The target was a head-tail connector protein from Oscillibacter. Its site was a helix near the C-terminus, together with the loop that follows.

Target sequence: MAELTEERRKTLLAYCRIDEEDPDVSLVPGWYAASVAYMTGAGVSIPQDGTDRRALYDLCINYMVLDKYERRNMTITGPIVAENPAFRQTLNQLKLTEPVPELGTGSGG

Starting minibinder, 70 residues: MSAKELKAIIRKKVLDFVNSEPDPDDFDWEEVFSLLSQLPNEEEREALLKRILDVMADARERYERRAAAQ

Here is the predicted structure of the unmutated complex.
């Protein structure tokens, strides 16, 4: 599970252009958690911190949290972030390169 | 060719295809299955195939959404 560190939260707010004084800033951790859950459900595990793979992963999180922030006061049907080519291409690269866990092939008997 | 190199080739073929915003019916499954069959480890083959199927399902959803918006 990717923990939302204070450093990561600050970069996320900067990416989304959310002021600390924004009354909706308290929703950001929930949006972050939902975005992480989406990536897990899409078959993408949280990469090791400080890797190029983690940078791509965090970019996908950024796209999704910004989408949730922009939709916070509107009725929007369908996944708008799914239409973003940068998000889709990055997500697909992550899916296809997801490491195969060798430890998951332990005794099945 | 090493399994690592073969997987990279397969991944590139899939990524190049889906990134072109394609009609998913144009995907060359015969070529991809042929390349997959050359991977000696069954678990790696099945894992990569599962990922390819997922990526191709997303490509189909995108294609159908574009078609519906026409």
């Amino acid at each position: 599970m990717a923990e939302l560190t204070e450093e990561r939260r600050k970069t996320l707010l900067a990416y989304c252009r959310i002021d600390e004084e924004d009354p909706d800033v308290s929703l950001v951790p929930g949006w972050y958690a939902a975005s992480v859950a989406y990536m897990t459900g899409a078959g993408v595990s949280i990469p090791q911190d400080g890797t190029d793979r983690r940078a791509l992963y965090d970019l996908c999180i950024n796209y999704m949290v910004l989408d949730k922030y922009e939709r916070r006061n509107m009725t929007i049907t369908g996944p708008i972030v799914a239409e973003n080519p940068a998000f889709r291409q990055t997500l697909n690269q992550l899916k296809l390169t997801e490491p195969v866990p060798e430890l998951g092939t332990g005794s099945g008997g | 060719m090493s399994a690592k190199e073969l997987k990279a080739i397969i991944r590139k073929k899939v990524l190049d295809f889906v990134n072109s915003e394609p009609d998913p019916d144009d995907f060359d499954w015969e070529e991809v299955f042929s390349l997959l069959s050359q991977l000696p480890n069954e678990e790696e083959r099945e894992a990569l195939l599962k990922r390819i199927l997922d990526v191709m399902a997303d490509a189909r959803e995108r294609y159908e959404r574009r078609a519906a918006a026409q």

Everything said here about structure and binding was computed, not measured.

The binder began with helices 1 and 3 against the site, its R11, V14, L15, R51 and V55 surrounding target L96. Each mutant was made from the best design so far, the incumbent, and compared with it. Mutations were carried forward only when a mutant took over.

## Mutant 1: R62Y and R65E

On helix 3, R62 hydrogen-bonded to the backbone of target A82 and lay against target R88, while R65 grazed A82. With both mutations, predicted affinity stayed about where it was, and the starting design remained the incumbent. Y62 still leaned on R88, and E65 made no steady contact. Relief of charge repulsion may have offset the lost hydrogen bond.

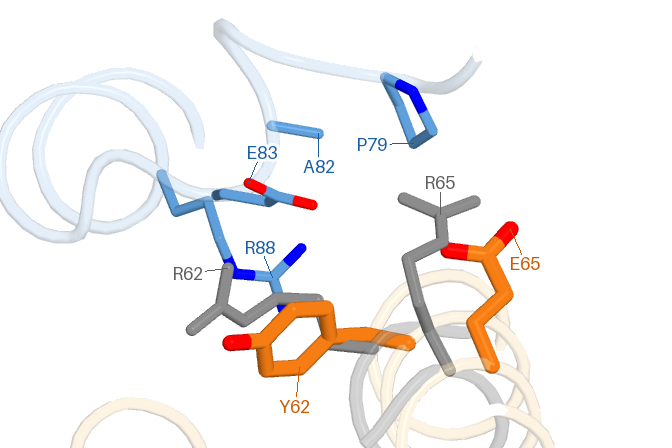
R62Y and R65E, with old side chains gray, new ones orange, and target P79, A82, E83 and R88 blue. The close-ups each come from a single predicted structure, whose polar contacts are dashed; some don't hold up in repeat predictions, and the text doesn't count them.

## Mutant 2: E44Q and D58E

Also on helix 3, E44 had no steady partner, and D58 formed a salt bridge with target R88. The pair likely favored complex formation, and this mutant became the incumbent. Both new side chains only brushed the target, but the pose shifted: binder R51 now bonded to the backbone of target E98 and P99, and binder R62 paired with target E83. The benefit may have been indirect.

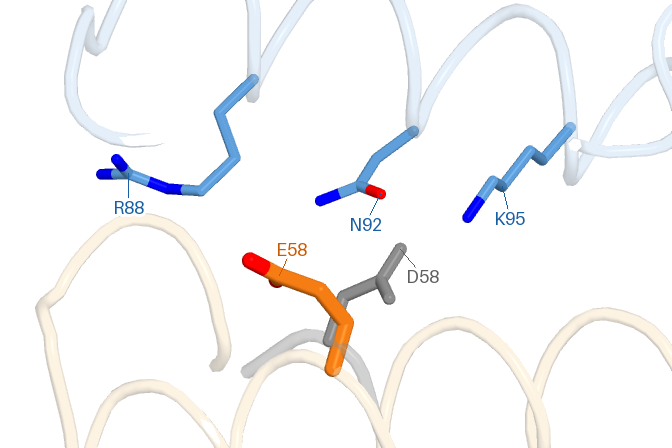
D58E with target R88, N92 and K95.

## Mutant 3: A3W and D54Y

A3, on helix 1, had no steady contact, while D54, on helix 3, formed a salt bridge with target K95. This mutant was probably a far weaker binder than the incumbent. It could not be placed reliably, perhaps because tyrosine offered K95 no negative charge.

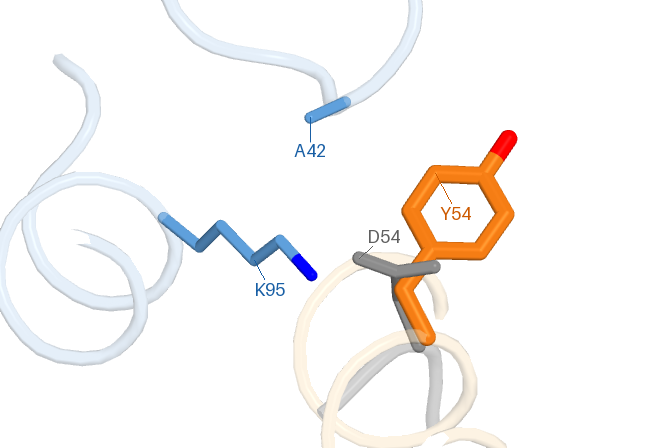
D54Y with target A42 and K95.

## Mutant 4: R51E and V55K

Binder R51 held the target loop's backbone, and V55 sat against target N92, K95 and L96. With these mutations, predicted affinity fell sharply. No dependable pose emerged. Glutamate cannot donate arginine's hydrogen bonds, and lysine brings charge to a hydrophobic contact, so either could have been responsible.

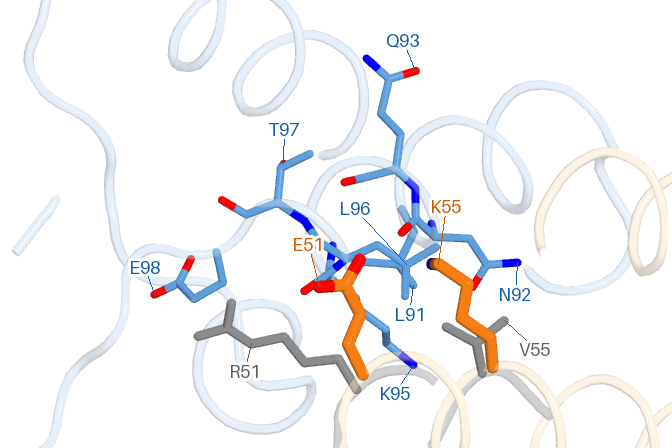
R51E and V55K laid onto the earlier pose, with target N92, K95, L96 and E98.

## Mutant 5: L48A and E58K

On helix 3, L48 grazed target L96, and E58 grazed target R88 and N92. The mutations likely disfavored complex formation strongly. The binder's placement became uncertain, possibly because target R88 and K95 repelled the new lysine.

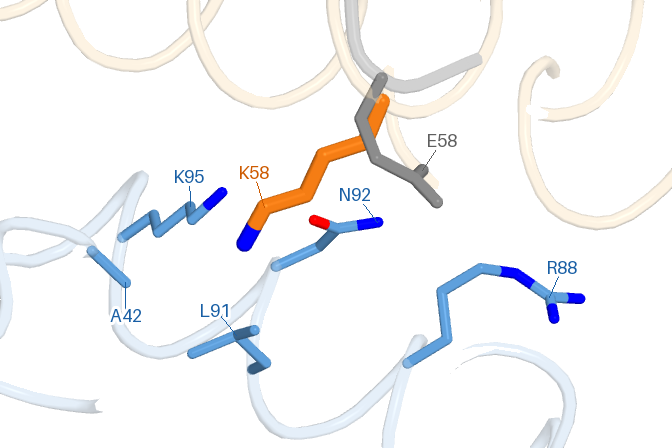
E58K laid onto the earlier pose, with target R88, N92 and K95.

## Mutant 6: E43W and D54L

E43, early in helix 3, brushed target V100 and L103, while D54 paired with target K95. Carrying both mutations, the binder was probably much weaker than the incumbent. W43 settled against target V100, P101 and L103, but L54 hardly reached K95. The lost salt bridge plausibly outweighed the added packing.

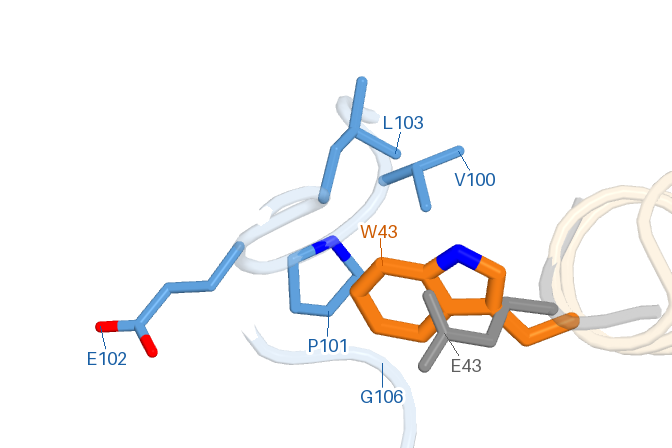
E43W with target V100, P101 and L103, the old binder laid onto the new pose.

## Mutant 7: R11Y and I52Y

Binder R11 lay on target L96 and T97 and bonded to the L96 backbone; I52, on helix 3, grazed L96. Modelled affinity dropped steeply. Both tyrosines touched L96, but that hydrogen bond disappeared, as did the one from binder R51 to target P99. Two large rings may have crowded the interface.

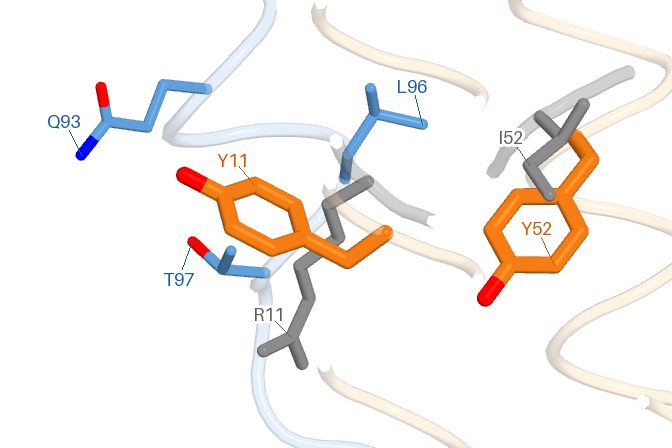
R11Y and I52Y with target Q93, L96 and T97.

## Mutant 8: N19Q and L48Y

N19, on helix 1, rested on target Q89, and L48 skimmed target L96. These mutations likely disfavored complex formation. Q19 gained a hydrogen bond to Q89, and Y48 bonded to the L96 backbone while binder R11 ceased to. The contacts did not explain the decline.

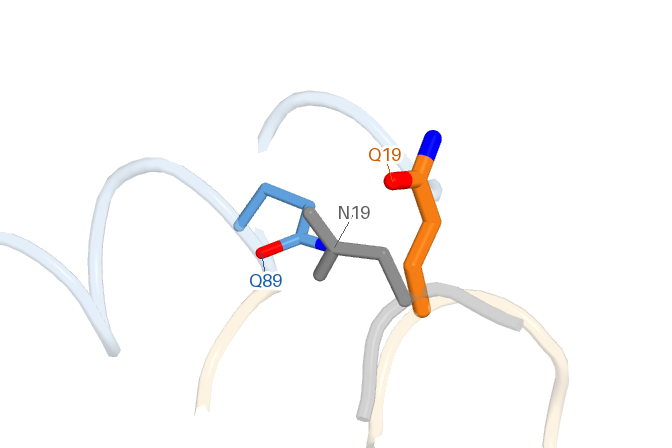
N19Q with target Q89.

## Mutant 9: N19V and D54V

Here N19 gave up its place against target Q89, and D54 its place opposite target K95. With two valines, the binder was probably far weaker than the incumbent. There was no trustworthy pose, though suspicion again fell on the missing aspartate.

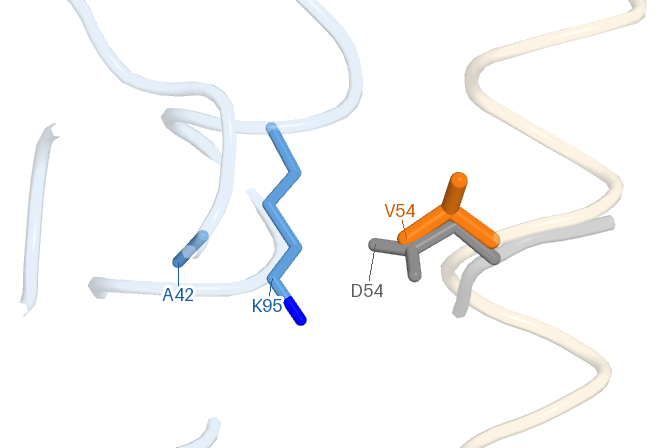
D54V with target A42 and K95.

## Mutant 10: E58I and R62E

Binder E58 lightly touched target R88 and N92, while R62 engaged target A82, E83 and R88. Computed affinity fell a long way. The pose was unresolved, but E62 might have repelled E83, and isoleucine may have suited the polar surroundings poorly.

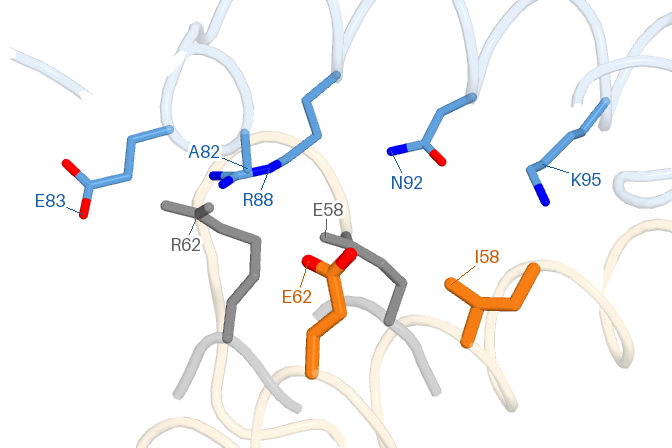
R62E and E58I with target A82, E83, R88 and N92.

## Mutant 11: V14T and A47I

V14, on helix 1, touched target L96, and A47, on helix 3, touched target V100. Together the mutations likely favored complex formation, giving a new incumbent. T14 kept the L96 contact, and I47 reached target P101. Binder K7 also paired with target E102, and binder R11 bonded to the backbone of target E98. A closer hold on the loop seemed the reason, though neither mutation was tested alone.

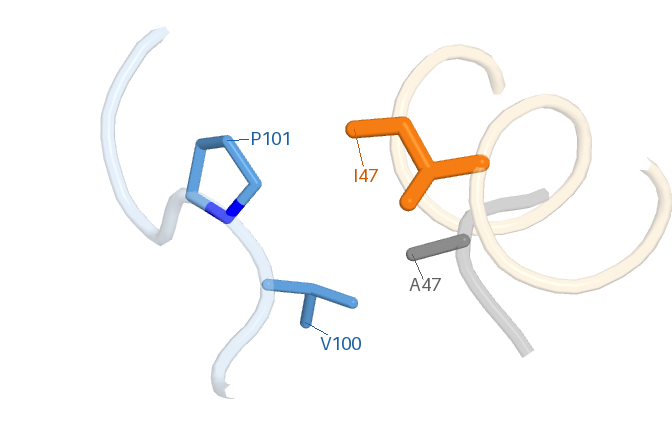
A47I with target V100 and P101.

## Mutant 12: K7Q and E43K

K7, on helix 1, had its salt bridge to target E102, and E43 rested on target P101. This mutant was probably a weaker binder than the incumbent. Q7 had no steady contact, K43 moved to target L103, and binder R11 and Q44 lost hydrogen bonds to the loop, suggesting a looser grip there.

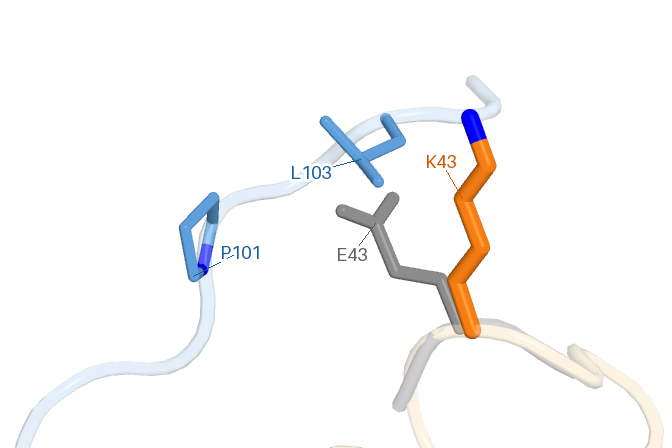
E43K with target P101 and L103.

## Mutant 13: L48T and D54S

Binder L48 by now lay against target V100, and D54 still paired with target K95. Predicted affinity fell sharply. T48 lost steady contact, and although S54 hydrogen-bonded to K95, a neutral hydroxyl was plausibly a poor substitute for a charge.

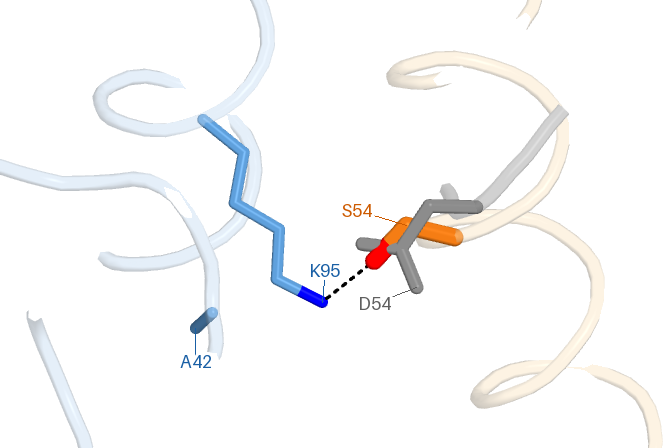
D54S with target A42 and K95.

## Mutant 14: K7A and R51Y

Both old residues held the target loop, K7 at E102 and R51 at the backbone of E98 and P99. Replacing them likely disfavored complex formation heavily. No convincing pose was found, perhaps because two links to the loop went at once.

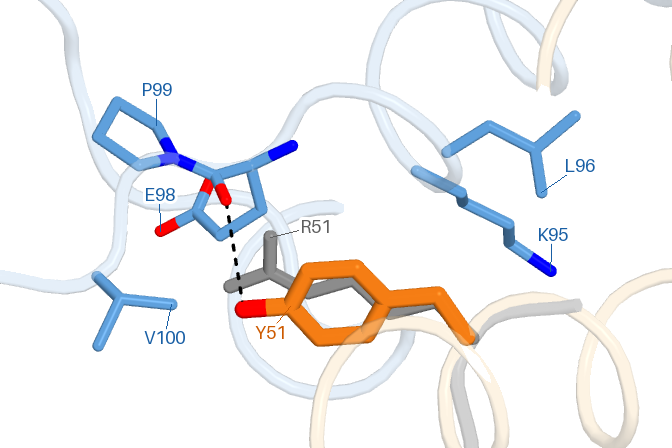
R51Y with target E98, P99 and V100.

## Mutant 15: R11Q and R51K

Both arginines bonded to the target backbone, R11 at L96 and E98, and R51 at E98 and P99. Without them, the binder was probably much weaker than the incumbent. The pose shifted, with Q11 bonding only to L96 and K51 only to E98. Lysine kept the charge, but perhaps could not span the backbone as arginine's broad guanidinium group had.

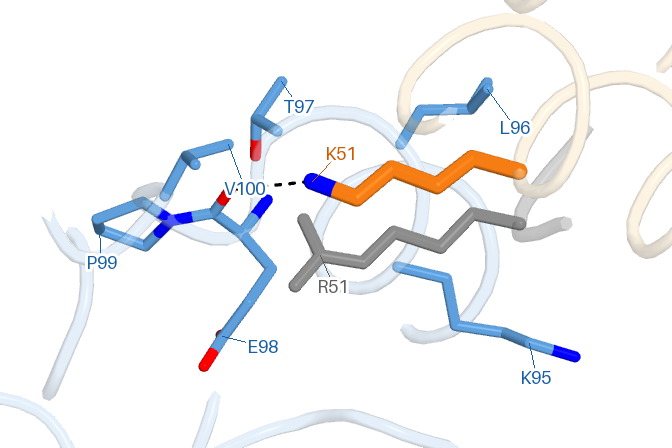
R51K with target L96, E98 and P99.

## Mutant 16: R11A and R65K

Binder R11 bonded to the backbone of target L96 and E98, and R65 formed a salt bridge with target E83. With these mutations, predicted affinity rose, and the mutant became the incumbent. A11 still touched L96, K65 had no steady partner, and binder K7 settled on target V100. With several bonds gone, the contacts offered no clear explanation, but R11 had evidently been dispensable.

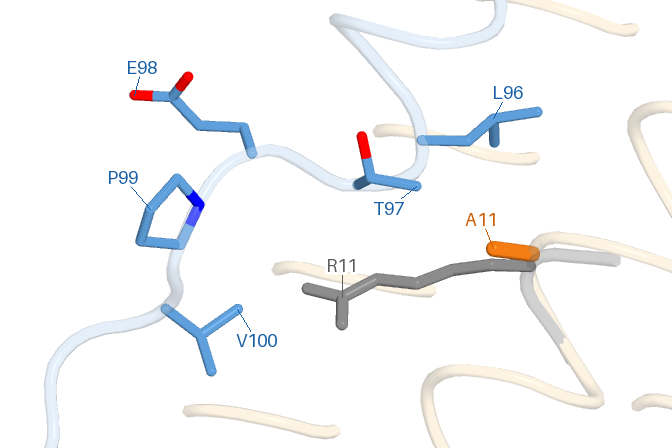
R11A with target L96, T97, E98 and V100.

## Mutant 17: L15F and E43F

L15, on helix 1, nestled against target N92, Q93 and L96, while E43 grazed target L103 and G104. The two phenylalanines likely disfavored complex formation. F43 lay along the loop, while F15 exchanged L96 for target Q89 and binder K7 left target V100. Leucine may simply have fitted beside L96 better.

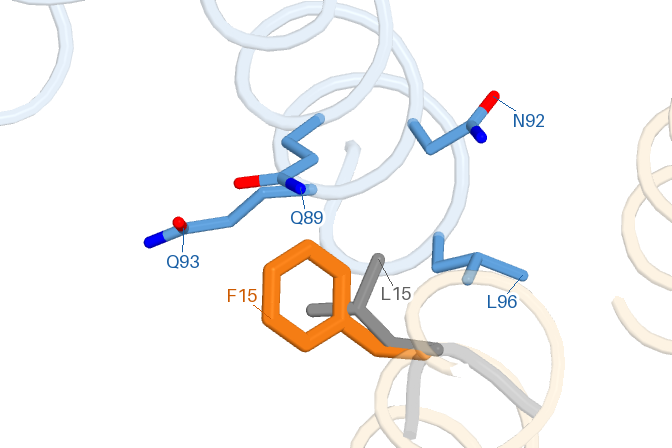
L15F with target Q89, N92, Q93 and L96.

## Mutant 18: R51W and E58D

Binder R51 held the backbone of target E98 and P99, and E58 skimmed target R88 and N92. Carrying these mutations, the binder was probably far weaker than the incumbent. It took a different pose, with W51 on target L27, G30 and W31, and D58 just reaching target A34. Since D58 had been compatible with the original site, losing the arginine was the likelier cause.

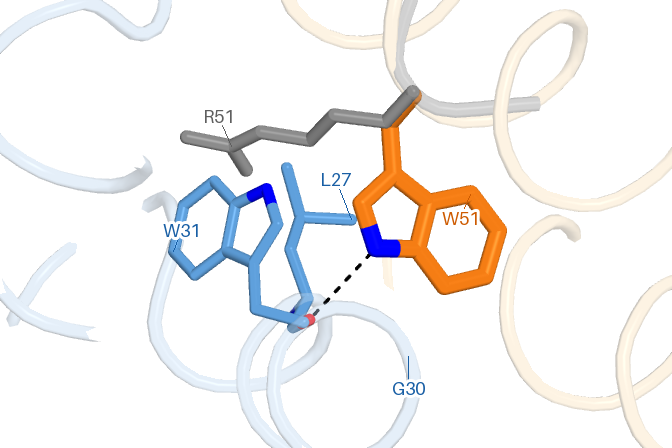
R51W with target L27, G30 and W31, the old binder laid onto the new pose.

## What the predictions favored

The best design was mutant 16, which carried E44Q, D58E, V14T, A47I, R11A and R65K and was predicted to bind far better than the start.

Final sequence: MSAKELKAIIAKKTLDFVNSEPDPDDFDWEEVFSLLSQLPNEEQREILLKRILDVMAEARERYEKRAAAQ

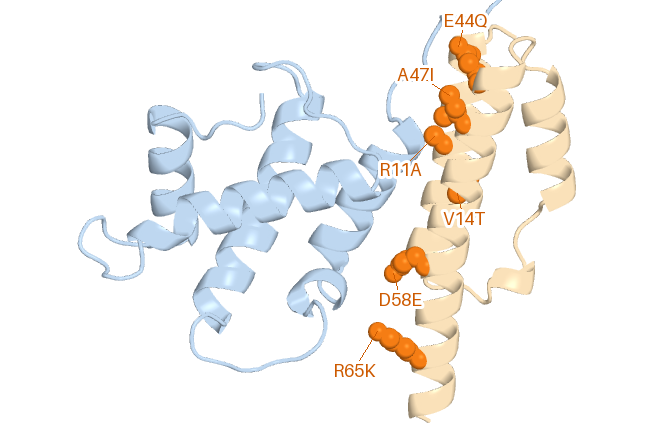
The whole final complex, with the target pale blue, the binder pale orange and side chains that differ from the start as orange spheres.

Above all, the predictions favored an arginine at binder position 51, bonding to the backbone of target E98 and P99, and an aspartate at 54, pairing with target K95. Every mutant that replaced either fared far worse, although each carried a second mutation.

Around target L96, they favored small or aliphatic side chains: binder A11, T14, L15 and V55. Along target V100 and P101, they favored hydrophobic I47 and L48, supported by packing from K7 and a backbone hydrogen bond from Q44. At the polar end, binder N19 met target Q89, while binder E21 and R62 met target R88.

The changes to avoid, on this paired evidence, were aromatic rings crowding target L96, a charge at binder position 55, loss of the acid at 58, and replacement of L48. Added aromatic packing at 43 never rescued a mutant. What this target appeared to want was a compact fit around its leucine, an acid opposite its lysine, and an arginine holding its loop.